The target is a GntR family transcriptional regulator from Chloroflexota.

Target sequence: MVMSDPTLQEKSLTKLEQAARVLRQAILQGDLRPGQKLKQQELAESLGMSATPVREVLRILEAEGLLVHIPHKGVFVAEVSPEDTEEIAPIRVALESLAVKLSVPRLSEDDIANLERLAQRIEQAWQKMDLANVRRYNYHFHATIYRASGSEILCGLIERLWPRFATDLLWMIPGRAERSIEQHRAILEAIKRRDATGAADLMADHITTAGKSIADFMRQQSASVAADLTSMFEEEAIV

Starting binder sequence: MEIDVSGMTLAEFAKEALKQYKKGKEKLKEKFKNIIKFLRENDILPIYHFKNIILFMSANGVDPQEVLDVLRKAV

Co-folded model of the target and the binder:
């Protein structure tokens, strides 16, 4: 009963965690982009918080690798590295495969109808080259599945990883979007059969191959091109 | 029809850049100026976006040095 009335300190920690979730979602959705400066006053106004808790939220996200401090310039949304993508992909596989196994017996017929709609919307958005909606519907396809797992802890862990996986690049890699659309259909067909193990294996392959494609794409950057870009944007570059 | 760069994703910027390149280097330069303007107006360091735009154009057969030469004139 004592724990049913949280203290001001406990409310502050809950508010901090909620603010961190809002910012992770903004990075995931592309509202905050790699290289974007985070202005403390604007964040305080947007989040309804004072300066002290905003600085703490920024520190939390820096520790998670989502933000980087550039001396004398401020705090910026970090670029995802190929090394981060390679590390995160197998972690996502472990977590989202478990989430699929837990969710398949729990997904309602309405949930499955929603997944069918999302899969179709991804394909239609891709055909129209509406890449903002491709990104948005792709996330919602995955989120509909893992949120049905019945585990808030598992969902929280997965949500912290998604902004660090450069999914926007996936839609830039020749042939990868079409492959992802095919993989979504296969996952959905396994879900419709209530084949939890089959759906989990298909999701694992989907995430594994996406991660490899993204990391390989990032590594194609030549050293001379990178040096020229750094020189061109010298006052804006991270050392 | 003129395409507004406002609200576009990185992937959309990259695809539009390739499209304008196929129309000519002056069209590409104009697009790069618009992308840089958008990024700077939103306090976004341009280097992160252009690293991936050049990667995309290179993956689609465009000489990355040619793209850099156009970008240099747009900066």
């Amino acid at each position: 009963m004592v724990m049913s009335d949280p203290t001001l300190q406990e409310k502050s920690l809950t508010k901090l965690e909620q603010a961190a979730r809002v910012l992770r979602q903004a990075i995931l959705q592309g509202d905050l982009r790699p290289g974007q400066k985070l202005k403390q006053q604007e964040l305080a106004e947007s989040l309804g918080m004072s300066a002290t808790p905003v600085r703490e939220v920024l520190r939390i996200l820096e520790a998670e690798g989502l933000l980087v401090h550039i001396p004398h310039k401020g705090v910026f949304v970090a670029e995802v590295s190929p090394e981060d993508t390679e590390e995160i992909a197998p972690i996502r596989v472990a977590l989202e495969s478990l989430a699929v196994k837990l969710s398949v017996p729990r997904l309602s017929e309405d949930d499955i109808a929603n997944l069918e709609r999302l899969a179709q919307r991804i394909e239609q958005a891709w055909q129209k080259m509406d890449l903002a909606n491709v990104r948005r519907y792709n996330y919602h396809f995955h989120a509909t599945i893992y949120r049905a797992s019945g585990s808030e802890i598992l969902c929280g862990l997965i949500e912290r990883l998604w902004p660090r996986f450069a999914t926007d690049l996936l839609w830039m890699i020749p042939g990868r979007a079409e492959r992802s659309i095919e993989q979504h259909r296969a996952i959905l067909e396994a879900i419709k059969r209530r084949d939890a193990t089959g759906a989990a294996d298909l999701m694992a392959d989907h995430i594994t191959t996406a991660g490899k494609s993204i990391a390989d794409f990032m590594r194609q950057q030549s050293a001379s091109v990178a040096a020229d870009l750094t020189s061109m944007f010298e006052e804006e570059a991270i050392v | 029809m003129e395409i507004d760069v406002s609200g576009m994703t990185l992937a959309e910027f990259a695809k539009e850049a390739l499209k304008q390149y196929k129309k000519g280097k002056e069209k590409l330069k104009e697009k790069f100026k618009n992308i840089i303007k958008f990024l700077r107006e939103n306090d976004i360091l341009p280097i992160y976006h252009f690293k991936n735009i050049i990667l995309f154009m290179s993956a689609n057969g465009v000489d990355p040095q040619e793209v850099l030469d156009v970008l240099r004139k747009a900066v």

Every structure and binding outcome here is computed, and none is measured.

Trial 1 makes p.Ala14Arg + p.Phe50Glu in the starting binder, the incumbent. Ala14 grazes target Met172, and Phe50 rests against target Phe233. The predicted binding call is a large loss, and no reliable complex emerges. Both mutations put charge beside hydrophobic side chains, so either could be responsible.

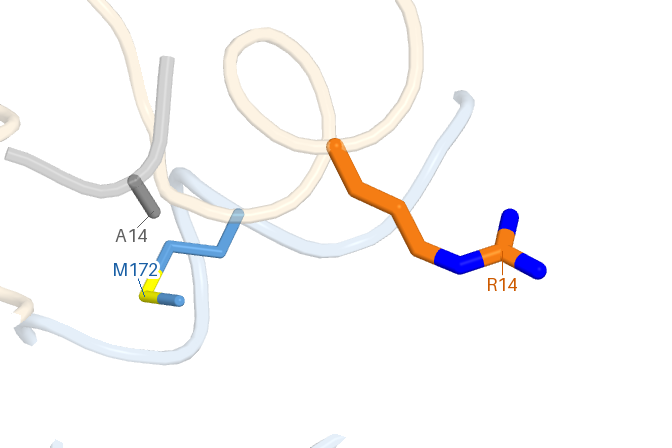
p.Ala14Arg near target Met172, overlaid on the starting pose, with the old side chain gray, the new one orange and target residues blue. In every panel, a dashed line is a polar contact in that particular model; only those that persist from model to model count as bonds in the text.

Trial 2 is p.Asp43Glu + p.Phe56His. Asp43 pairs its backbone with target Lys37 and forms a salt bridge with target Lys39, while Phe56 contacts target Met172. The complex is predicted to form more readily, and this variant becomes the incumbent. Glu43 keeps both bonds and now leans on Lys37. His56 retains the Met172 contact and adds a hydrogen bond to its backbone. A ring that can both pack and bond may suit that spot, though the credit cannot be divided.

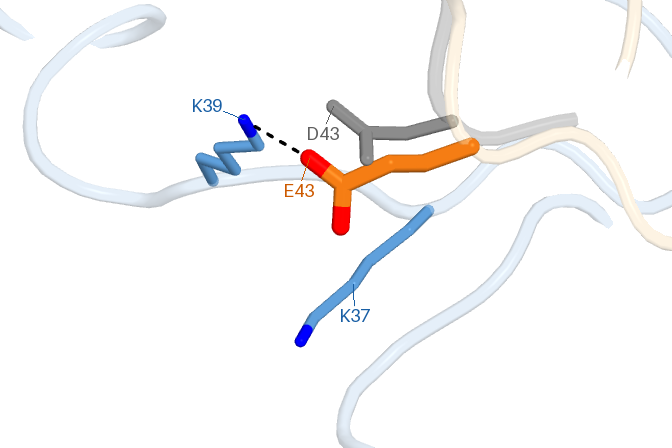
p.Asp43Glu with target Lys37 and Lys39.

Trial 3 is p.Lys15Leu + p.Asn42Glu. Lys15 lies against target Trp126, Met129 and Leu131 and hydrogen-bonds to the backbone of target Trp171. Asn42 only brushes target Gln36. The modelled binder falls far short of the incumbent, with no dependable placement. Leucine cannot supply a side-chain hydrogen bond, which may matter, although the new charge at 42 could also contribute.

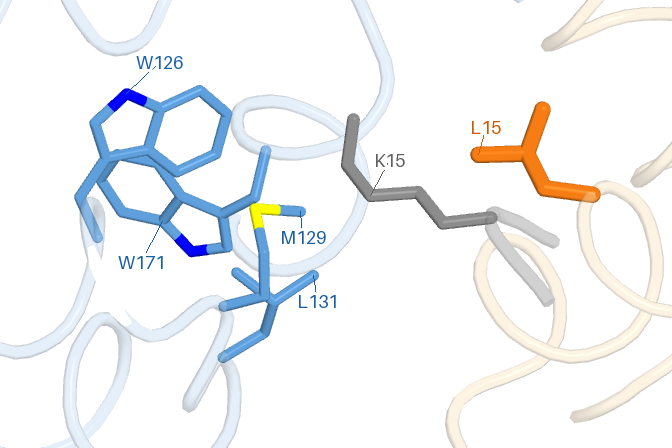
p.Lys15Leu overlaid on the incumbent's pose, with target Trp126, Met129, Leu131 and Trp171.

Trial 4 is p.Leu10Met + p.Glu12Asp + p.Pro46Ala + p.Phe50Tyr. Leu10 contacts target Asp168 and Met172, Glu12 bonds to the backbone of target Leu131, and Pro46 and Phe50 both meet target Phe233. Predicted affinity falls steeply, and the binder has no credible pose. The mutations are individually modest, but disturbing two neighbors of Phe233 while shortening residue 12 may be too much.

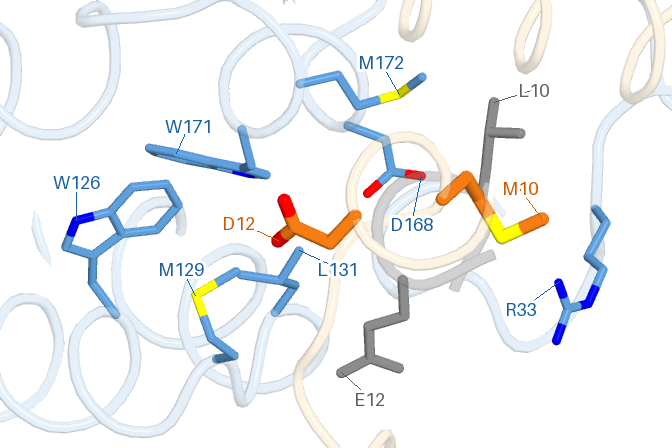
p.Glu12Asp + p.Leu10Met overlaid on the incumbent's pose, near target Leu131, Asp168 and Met172.

Trial 5 is p.Leu45Gln + p.Phe50Gly. Leu45 pairs its backbone with target Gly35 and touches target Phe76, while Phe50 sits on target Phe233. The computed interaction is greatly weakened, leaving no trustworthy structure. Glycine removes the aromatic contact and tends to destabilize helices, a plausible cause that cannot be separated from Gln45.

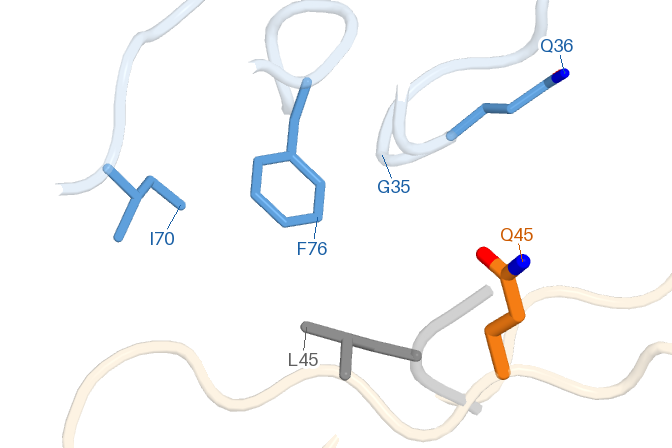
p.Leu45Gln with target Gly35, Gln36, Ile70 and Phe76.

Trial 6 is p.Lys15Tyr + p.Leu45Arg + p.His49Tyr + p.Asn60Tyr. On the target, Lys15 reaches Trp171 and the patch around Leu131, Leu45 meets Gly35 and Phe76, His49 touches Arg33, and Asn60 skims Pro174. The predicted call is a gain, and all four mutations carry forward.

Arg45 keeps its backbone pairing and extends to target Ile70, Glu235 and Ile238, forming a salt bridge with target Glu79 and a hydrogen bond to the backbone of target Glu236. Its long, positively tipped chain seems suited to this acidic region, despite target Lys73 nearby. Tyr15 preserves the Trp171 bond and contacts target Met172, Tyr49 bonds to the backbone of target Pro34, and Tyr60 settles on Pro174. Any of these could contribute.

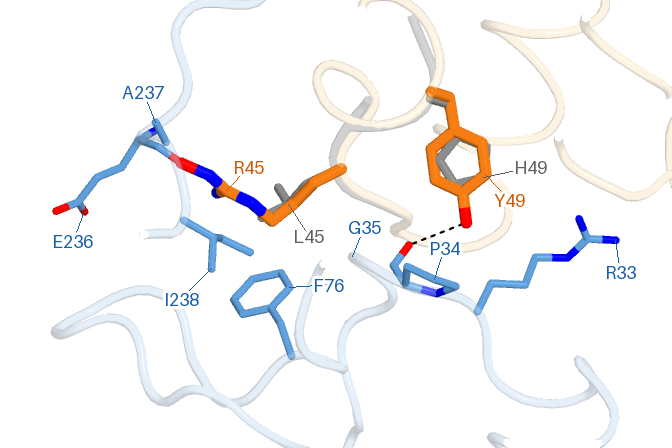
p.Leu45Arg + p.His49Tyr with target Arg33, Pro34, Gly35, Phe76, Glu236 and Ile238.

Trial 7 is p.Ser6Lys + p.Leu55Tyr. Ser6 has no lasting target contact, whereas Leu55 nestles among target Phe217, Met218, Gln220 and Gln221. The complex is expected to form less readily, so the incumbent stays. Lys6 also makes no stable contact. Tyr55 exchanges Met218 for target Val225 and hydrogen-bonds to Gln221. The ring may be too bulky here, even with that bond.

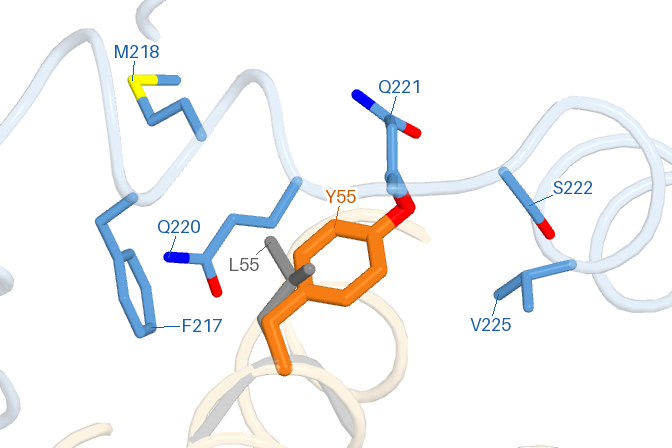
p.Leu55Tyr with target Phe217, Met218, Gln220, Gln221 and Val225.

Trial 8 is p.Arg45Ser + p.Pro46Lys. Arg45 holds its broad network, including the bridge to target Glu79, and Pro46 touches target Phe233 and Glu235. In the model, the binder underperforms the incumbent. Ser45 keeps only the backbone bond to target Gly35. Lys46 gains a salt bridge with target Glu236, but apparently this cannot replace the arginine's contacts.

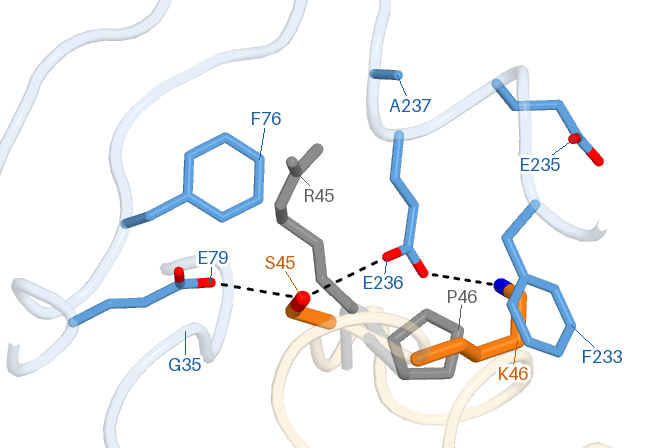
p.Arg45Ser + p.Pro46Lys with target Gly35, Glu79, Phe233, Glu235 and Glu236.

Trial 9 is p.Ile53Val + p.Leu55Tyr. Ile53 is marginally in contact with target Met172, and Leu55 sits between target Phe217, Met218, Gln220 and Gln221. Predicted affinity drops sharply. Tyr55 again leaves Met218 for target Val225, this time bonding to the backbone of target Ser222, while Val53 stays peripheral. Bulk at 55 is again suspect, but the contacts do not explain the size of this loss.

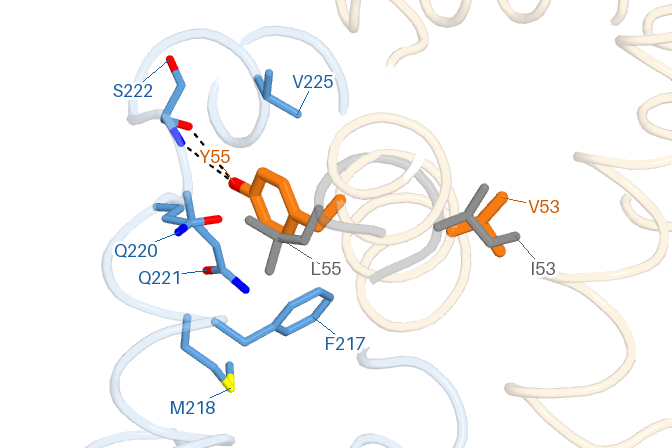
p.Leu55Tyr + p.Ile53Val with target Phe217, Met218, Gln221, Ser222 and Val225.

Trial 10 is p.Lys31Val + p.Leu55Asn. Lys31 has no persistent contact, and Leu55 makes only packing contacts with the target's Phe217 to Gln221 stretch. The modelled interaction is strengthened, giving a new incumbent. Asn55 hydrogen-bonds to Gln221 and the Phe217 backbone, and binder Asn52 now touches Phe217 too. A compact amide probably satisfies these polar groups without tyrosine's bulk. Val31 remains away from the target, though an indirect effect is possible.

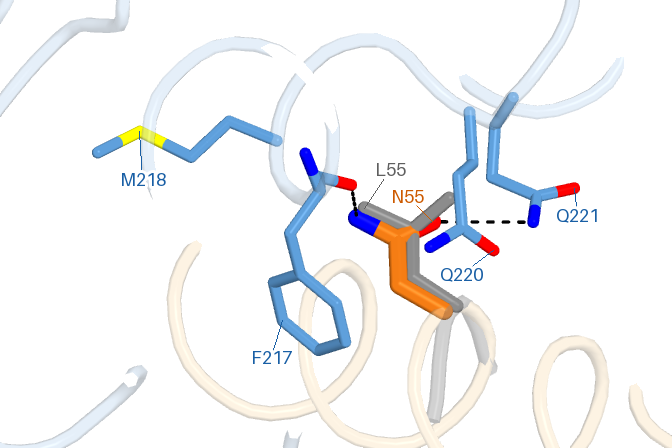
p.Leu55Asn with target Phe217, Met218, Gln220 and Gln221.

Trial 11 is p.Ile36Trp + p.Tyr49Leu. Ile36 abuts target Phe233, and Tyr49 both touches target Pro34 and bonds to its backbone. The computed call is a heavy loss, with no convincing pose. Tryptophan may crowd the residues around Phe233, and leucine cannot make tyrosine's hydrogen bond.

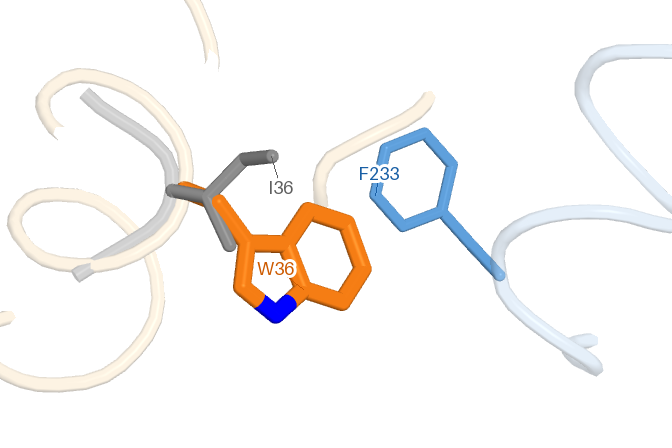
p.Ile36Trp overlaid on the incumbent's pose, with target Phe233.

Trial 12 is p.Leu10Phe + p.Arg72Glu. Leu10 contacts target Met172, and Arg72 lies along target Met232. The complex is predicted to form about as readily, and the incumbent is retained. Phe10 shifts to target Asp168 and Leu169, while Glu72 still reaches Met232. Both positions seem tolerant, unless opposing effects cancel.

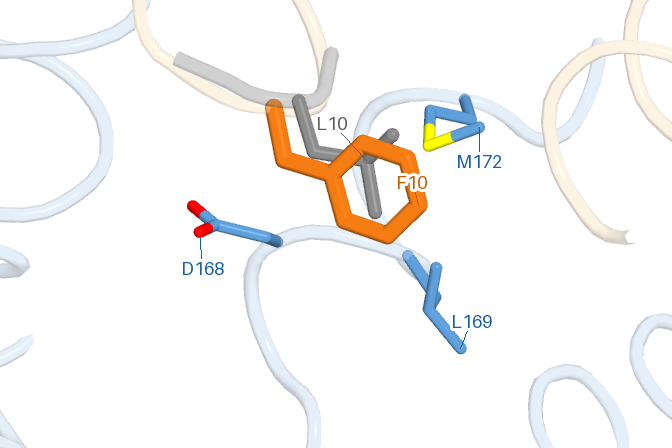
p.Leu10Phe with target Asp168, Leu169 and Met172.

Trial 13 is p.Ile47Thr + p.Tyr49Arg. Ile47 spans target Leu229, Thr230, Phe233 and Glu235, while Tyr49 engages target Pro34. The binder is predicted to trail the incumbent by a wide margin. Thr47 retains only Leu229. Arg49 keeps the backbone bond to Pro34 but no longer packs against it. Lost hydrophobic coverage at one or both positions is the likely cause.

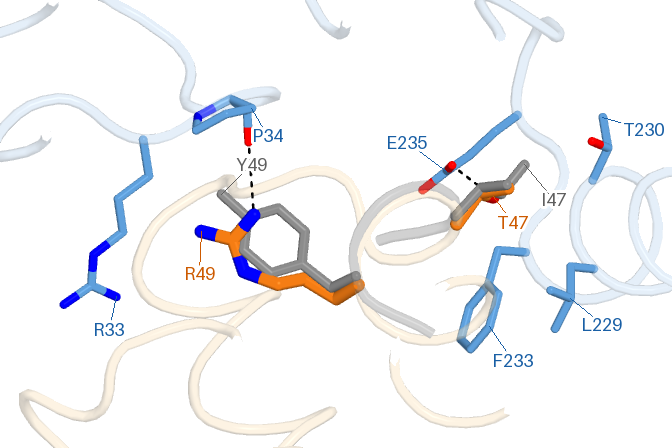
p.Ile47Thr + p.Tyr49Arg with target Pro34, Leu229, Thr230, Phe233 and Glu235.

Trial 14 is p.Phe50Glu + p.Tyr60Arg. The two original rings rest on target Phe233 and Pro174, respectively. Expected affinity falls greatly, and the model cannot place the binder with confidence. This echoes every earlier variant lacking Phe50 and suggests its ring is important, although it never changes alone.

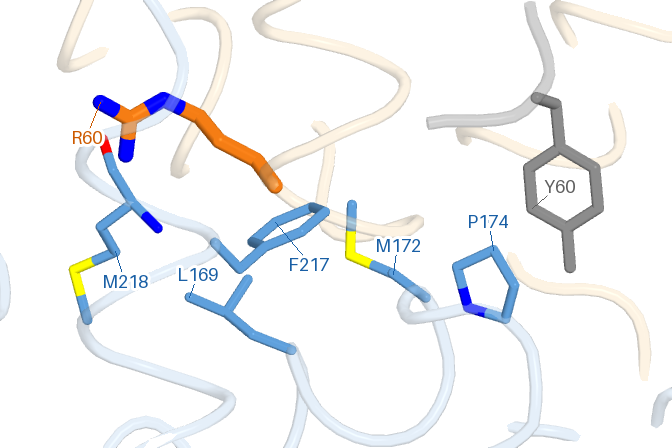
p.Tyr60Arg overlaid on the incumbent's pose, near target Met172, Pro174 and Phe217.

Trial 15 is p.Glu12Leu + p.Tyr49His + p.Asn55Leu + p.Tyr60Asn. On the target, Glu12 bonds to the backbones of Leu131 and Ala132, Tyr49 to Pro34, and Asn55 to Phe217 and Gln221, while Tyr60 covers Pro174. The predicted interaction is weakened. All those hydrogen bonds disappear, and Asn60 loses touch with the target. Removing the negative charge near target Asp130 and regaining leucine's contact with target Met218 apparently do not compensate.

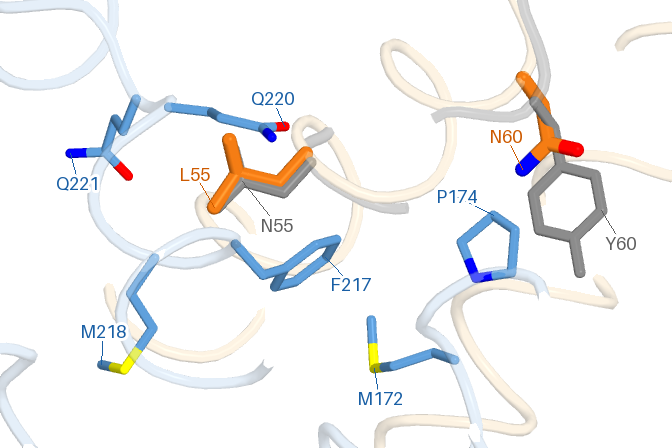
p.Asn55Leu + p.Tyr60Asn with target Pro174, Phe217, Met218, Gln220 and Gln221.

Trial 16 is p.Tyr48Trp + p.Tyr60His. Tyr48 contacts target Pro34 and Glu79, and Tyr60 contacts target Pro174. The predicted call is essentially no change, so the incumbent stands. Both new rings keep those contacts. Trp48 adds a bond to the backbone of target Val80, perhaps offset by binder Arg45 losing its links to target Glu235 and Glu236.

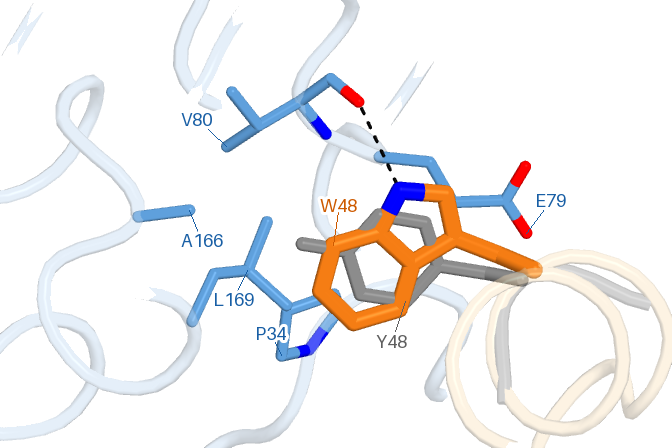
p.Tyr48Trp with target Pro34, Glu79 and Val80.

The best design comes from trial 10 and is predicted to bind far better than the start, with a confidently modelled interface. It carries p.Lys15Tyr + p.Lys31Val + p.Asp43Glu + p.Leu45Arg + p.His49Tyr + p.Leu55Asn + p.Phe56His + p.Asn60Tyr.

Final binder sequence: MEIDVSGMTLAEFAYEALKQYKKGKEKLKEVFKNIIKFLRENEIRPIYYFKNIINHMSAYGVDPQEVLDVLRKAV

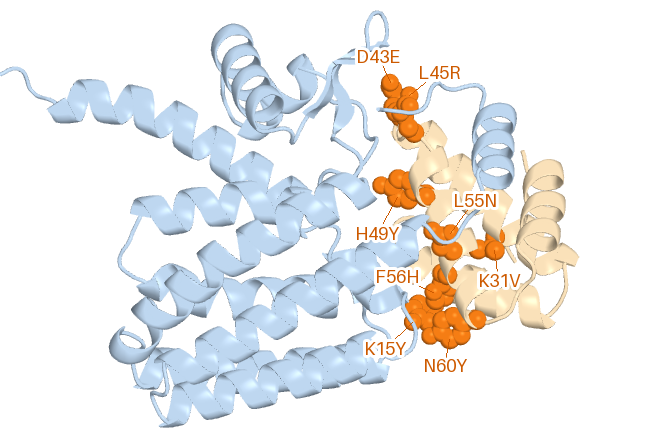
The whole final complex, with the target pale blue, the binder pale orange and side chains that differ from the start as orange spheres.

The predictions favor a hydrophobic cluster around target Phe233, built from binder Ile36, Pro46, Ile47 and Phe50. Beside it, they favor a loop paired with the backbones of target Gly35 and Lys37, with an acid at 43 for target Lys39 and a long, positive Arg45 for target Glu79 and Glu235. Elsewhere they favor side chains that both pack and hydrogen-bond to the target's backbone: Glu12 at Leu131, Tyr15 at Trp171, Tyr49 at Pro34, a compact Asn55 at Phe217 and His56 at Met172. Binder positions 48 and 60 appear to accept different rings, and 10 and 72 show some latitude.

Because mutations always come in groups, these assignments remain inferences. The predictions argue against replacing Phe50, shrinking 45 or 47, adding bulk at 36 or 55, and exchanging the hydrogen-bonding side chains for leucine.